The target was Testis-expressed protein 30 from Clupeocephala, a large group of bony fishes; the sequence used may represent a single domain.

Target sequence: MNFRHLMSLAHSVARSGFLCLRFTCKGLNLTYRVSAYRAVVEYLKALEKFPVKNIFLGGRSMGARAAVALARQLCAEDEEAVQGVLCVSFPLHPPGQTHMYSQRSGDLQALSHVPVLFVSGTADNMCEQKLLEKVVAQIKTSSAVHWVEGASHGLTVTGRNEELVLTEVNSVILAWIQEHV

Starting minibinder, 68 residues: MEIIAPAHIVVKDGKYLYYINVSVDGELTFYLLKEKLFQKALKILLKLGNLVKLDDEEEPSGRIIEID

Here is the predicted structure of the unmutated complex.
Amino acid sequence: MNFRHLMSLAHSVARSGFLCLRFTCKGLNLTYRVSAYRAVVEYLKALEKFPVKNIFLGGRSMGARAAVALARQLCAEDEEAVQGVLCVSFPLHPPGQTHMYSQRSGDLQALSHVPVLFVSGTADNMCEQKLLEKVVAQIKTSSAVHWVEGASHGLTVTGRNEELVLTEVNSVILAWIQEHV
Amino acid sequence: MEIIAPAHIVVKDGKYLYYINVSVDGELTFYLLKEKLFQKALKILLKLGNLVKLDDEEEPSGRIIEID
Repeated sequence: MNFRHLMSLAHSVARSGFLCLRFTCKGLNLTYRVSAYRAVVEYLKALEKFPVKNIFLGGRSMGARAAVALARQLCAEDEEAVQGVLCVSFPLHPPGQTHMYSQRSGDLQALSHVPVLFVSGTADNMCEQKLLEKVVAQIKTSSAVHWVEGASHGLTVTGRNEELVLTEVNSVILAWIQEHV
Repeated sequence: MEIIAPAHIVVKDGKYLYYINVSVDGELTFYLLKEKLFQKALKILLKLGNLVKLDDEEEPSGRIIEID
């Protein structure tokens, strides 16, 4: 239940005429996730007669890190390979260890030519608002942040209806994707 | 009739599971497909060349129908 955001997003995106492909690869380190993520992208690109024209990569938490890392790899080979990256609840630092944010922002700092959208909660203990804004100010590519007021790392807001949070997040993301087609 | 069918690939126990999520009037069903049928479904769904790929921690749950 806590991580239903991407399923809800997938249906919103699909309703707008995109193929939305979710990829699940549990319990694996970042390097393995990126390799598996890449294999799926290459598989899709190899489909006969339907070349992919616009690719957006994204994910939640560790998946957001994987999406950024893959975008960096693909764009180093072809700067037009990825049209945008979506980071939902980007885990900028471990809880209570904000000083470690520089270790987790390296792929973001190296990313170029690819717009990035962050969707994060103001109460996310893995992504301090001021630190993310500092990182975003240093990113070489166009970037935007949507803050969900009072939301945790799971994008839950005490006392706020879950469906309203999903609607807010999906609307922001879909509008952003459509701007970058 | 508009068909809304996001796709989902799950890597589990060294194997790939291929799902098509079909939503008709808000009722969601996950169809577990063999790889070749999944490829055919993707070719139909990827008609404009626009792709959003999401790394997701949550597996399909609820109504699941396996297609042989």

The site centered on two target strands, L19–T24 and N54–R60, and the helices around them. The binder's fourth strand, N50–D55, lay between those strands and made backbone hydrogen bonds to both. Its first strand also paired with target C20–T24, while its helix covered target L19, Y43, L47 and F50. All structures, and every effect of a swap on binding, were computed rather than measured.

## Mutant 1: F38Y

F38Y was predicted to be neutral. This phenylalanine in the binder's helix only grazed target L21 and Y43, and tyrosine grazed L21 alone. The added hydroxyl found no target partner, and the starting design remained the running best.

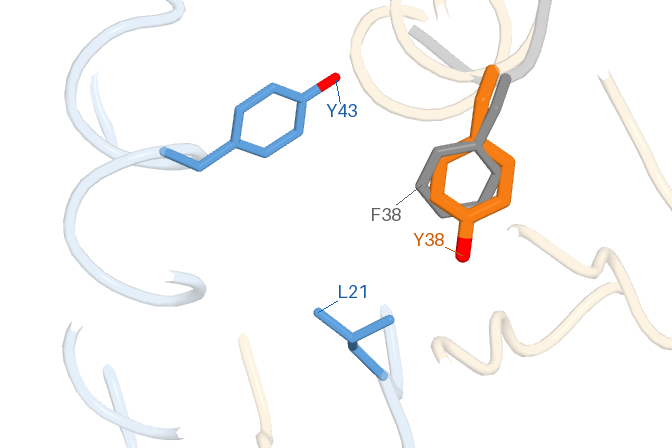
F38Y near target L21 and Y43, with the old side chain in gray, the new one in orange and target residues in blue. Only one of the repeated predictions is pictured each time, with dashes for its possible hydrogen bonds; a bond that most other predictions lack is treated as absent in the text.

## Mutant 2: L28D

Predicted affinity increased with L28D, which became the running best. Leucine, on the binder's third strand, had rested against target M7. Aspartate kept that contact and added a hydrogen bond to target H11, suggesting that a polar partner suited this histidine. Binder N21 also bonded to H11, and binder F30 reached M7.

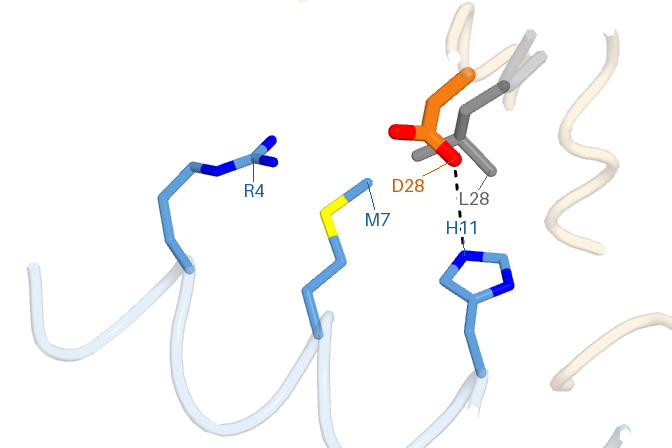
L28D beside target R4, M7 and H11.

## Mutant 3: P6S

P6S was computed to be favorable and was carried forward with L28D. Proline, in the first strand, had touched target A10, H11 and A14, whereas serine lay against target C20. Binder N21 switched its hydrogen bond from target H11 to R22. Proline restricts the backbone and lacks an amide hydrogen, so serine may have let the strand settle more naturally.

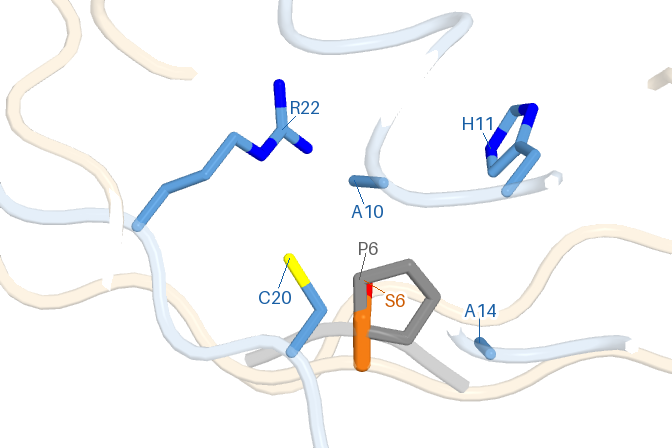
P6S among target A10, H11, A14, C20 and R22.

## Mutant 4: Y16F

Y16F left predicted affinity about the same and was not kept. The second-strand tyrosine had only brushed target F23, A36, A39 and V40, and phenylalanine made no lasting contact. The hydroxyl apparently contributed little in this design.

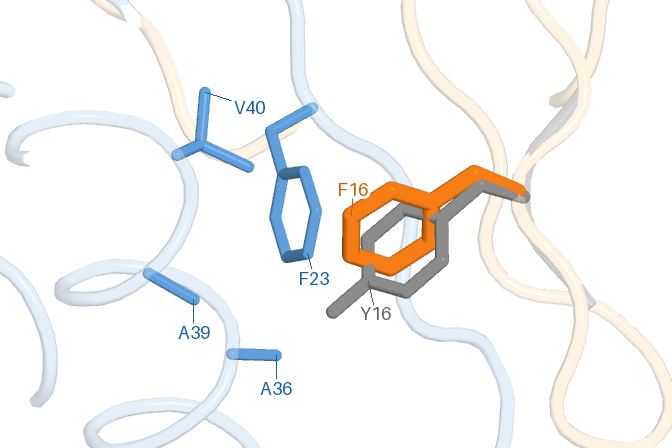
Y16F with target F23, A36, A39 and V40.

## Mutant 5: D28G

D28G was predicted to be harmful, so aspartate stayed. Glycine lost both the packing against target M7 and the hydrogen bond to H11. New contacts elsewhere, including those of binder Y18 and E35 with target Y43, apparently did not compensate. Glycine's flexibility may also have loosened the strand.

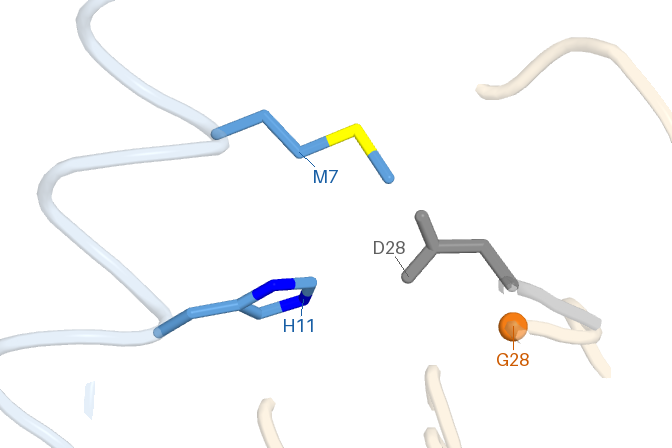
D28G next to target M7 and H11.

## Mutant 6: K53I

With K53I, predicted affinity increased greatly, and the swap joined L28D/P6S in the running best. Lysine, on the fourth strand, had lain among target L21, Y37, V40 and V41, hydrogen-bonding to the backbone of Y37. Isoleucine gave up that bond and nestled against target Y37, V41, L44 and L57, while its own backbone bonds persisted.

Burying a charge among hydrophobic residues is costly, so relief from that cost probably contributed. Isoleucine's beta-branched shape also suits a strand.

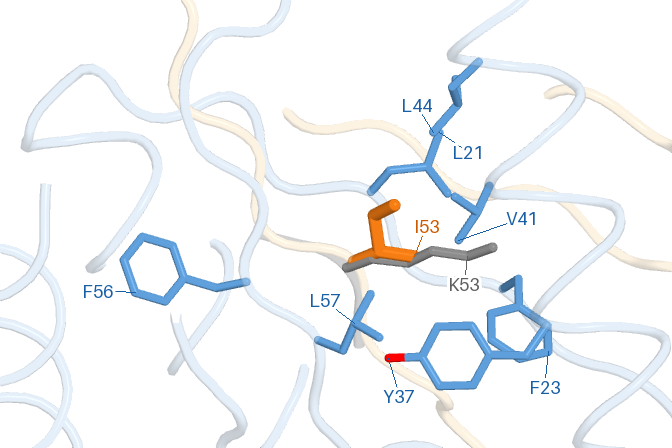
K53I amid target L21, F23, Y37, V41, L44, F56 and L57.

## Mutant 7: N50M

N50M was computed to be neutral and was set aside. At the start of the fourth strand, methionine traded asparagine's hydrogen bond to target N54 for contact with target V181. Both residues touched target F18 and paired with the backbone of L19, so the exchange may simply have balanced out.

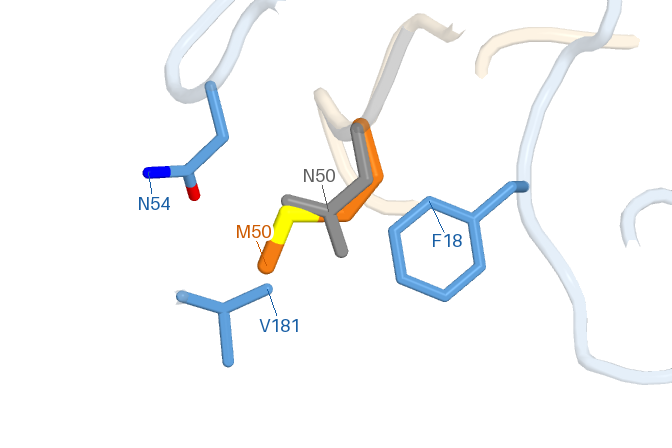
N50M alongside target F18, N54 and V181.

## Mutant 8: L51V

L51V was predicted to be harmless, though it did not displace the running best. The shorter valine no longer reached target L44, but retained packing with target L19 and V52 and backbone bonds to N54 and F56. A smaller hydrophobic residue seemed sufficient at this fourth-strand position.

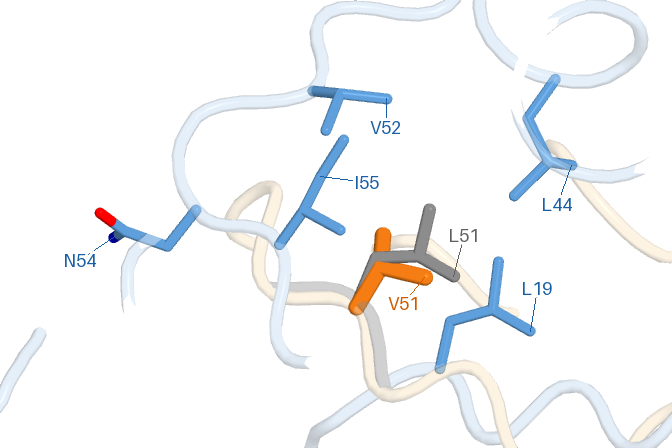
L51V with target L19, L44, V52, N54 and I55.

## Mutant 9: E59K

Predicted affinity held steady with E59K, and glutamate was retained. Reversing this loop residue's charge removed a salt bridge to target K26 while preserving contact with target T24. Salt bridges in loops often add little because water competes for both charges, which may have applied here.

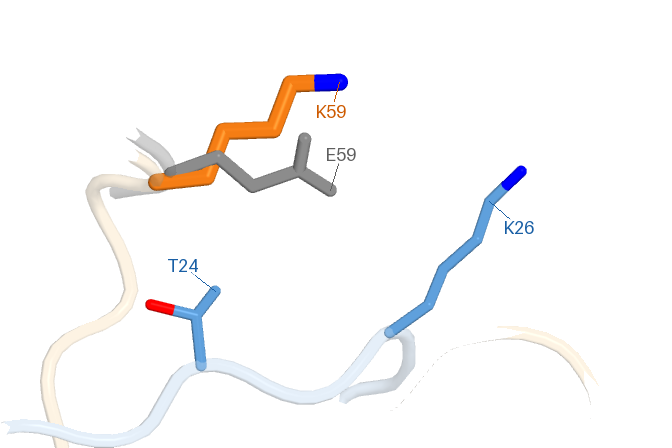
E59K beside target T24 and K26.

## Mutant 10: E58Q

E58Q was predicted to be neutral, leaving the running best unchanged. In the same loop, glutamate had touched target F3 and used its backbone to hydrogen-bond with target T24. Glutamine only skimmed both, suggesting that these contacts were dispensable.

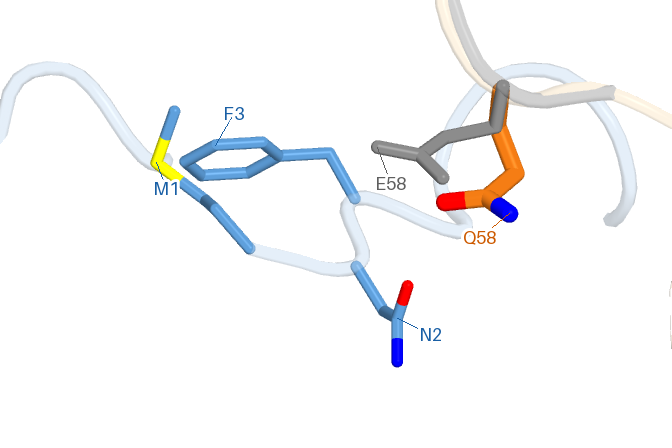
E58Q near target M1, N2 and F3.

## Mutant 11: L54R

L54R was computed to be unfavorable and was dropped. The fourth-strand leucine had fitted among target L6, L9, C20, R22 and G58. Arginine preserved the strand pairing and hydrogen-bonded to the backbone of target L6, but lost packing against L6 and C20. A long, charged side chain was probably a poor match for this largely nonpolar pocket.

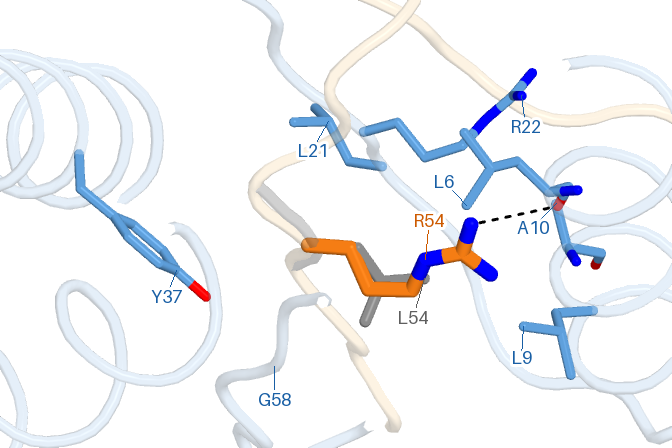
L54R among target L6, L9, A10, L21, R22, Y37 and G58.

## Mutant 12: S6T

S6T made little difference to predicted affinity, so serine stayed. Threonine touched target A10 and H11 instead of C20, and binder N21 returned from target R22 to H11. These contacts resembled proline's without the penalty, supporting the idea that serine's advantage over proline lay in the backbone.

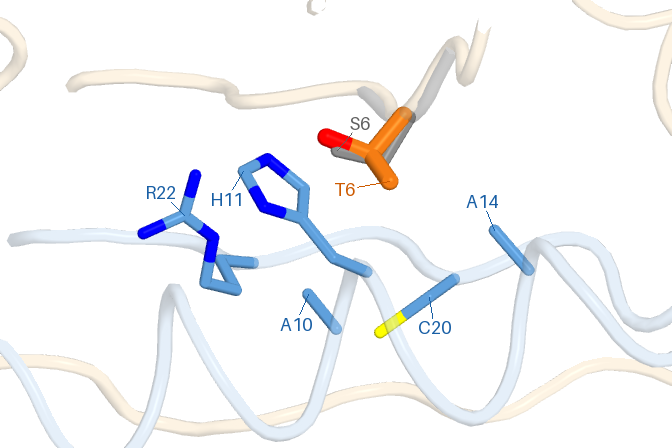
S6T with target A10, H11, A14, C20 and R22.

## Mutant 13: G49V

G49V was predicted to be strongly deleterious, and glycine was kept. In the loop leading into the fourth strand, both residues made backbone bonds to target K53 and N54, so their direct contacts did not explain the result. Nearby, binder L42 lost target L19 and F50, while binder L48 gained target G17, F18 and L19. Glycine may have allowed a turn that valine could not adopt without shifting the helix.

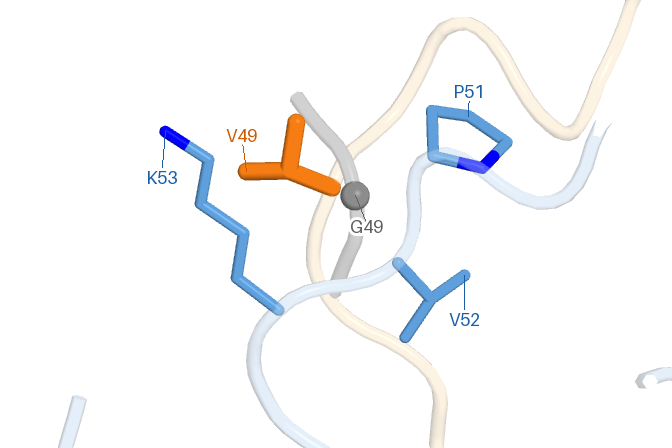
G49V next to target P51, V52 and K53.

## Mutant 14: Q39N

The helix swap Q39N was computed to be neutral and was not adopted. Although one carbon shorter, asparagine preserved glutamine's hydrogen bond to target Y43 and its contact with target L47. Either amide seemed able to span the gap.

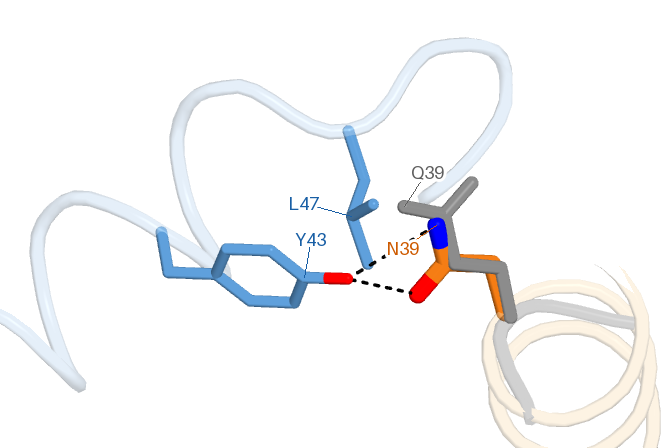
Q39N alongside target Y43 and L47.

## Mutant 15: D28E

Predicted affinity was essentially unchanged by D28E, and aspartate remained. Glutamate likewise touched target M7 and hydrogen-bonded to H11. Since leucine and glycine both lacked that bond and fared worse than aspartate, a partner for the histidine seemed to matter more than side-chain length.

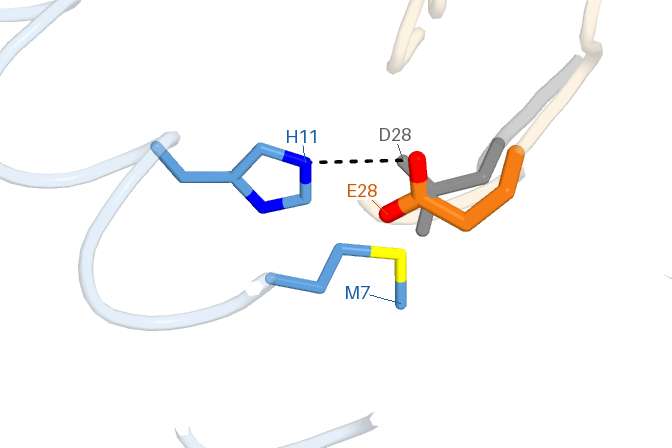
D28E beside target M7 and H11.

## What the predictions favored

The best design overall was mutant 6, carrying P6S/L28D/K53I. Its predicted affinity was far higher than that of the start, and its interface was modelled with confidence.

Final sequence: MEIIASAHIVVKDGKYLYYINVSVDGEDTFYLLKEKLFQKALKILLKLGNLVILDDEEEPSGRIIEID

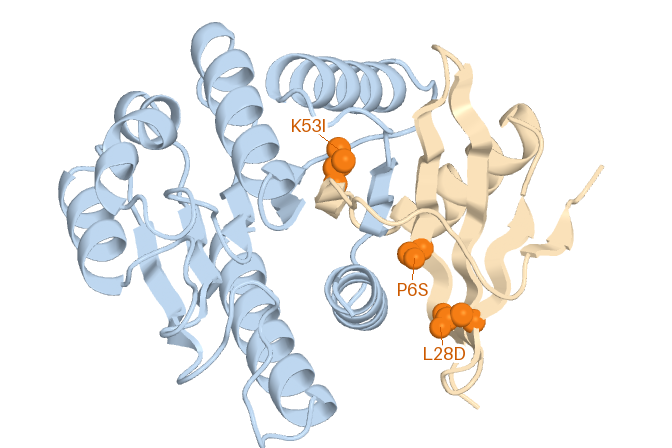
The whole final complex, with the target in pale blue, the binder in pale orange and the side chains of P6S/L28D/K53I as orange spheres.

The modelled interface rested on backbone pairing by the binder's first and fourth strands, with helix residues L42, L45 and L46 covering target L19. On the fourth strand, the predictions favored hydrophobic side chains at two adjacent positions: isoleucine over lysine at 53, and leucine over arginine at 54. They also favored glycine at binder position 49, serine or threonine at 6, and aspartate or glutamate at 28 to hydrogen-bond with target H11.

Binder positions 16, 38, 39, 50, 51, 58 and 59 each tolerated the one swap tried. The choices to avoid, by these predictions, were positive charges at 53 and 54, proline at 6, valine at 49, and a residue at 28 unable to bond with the target's histidine.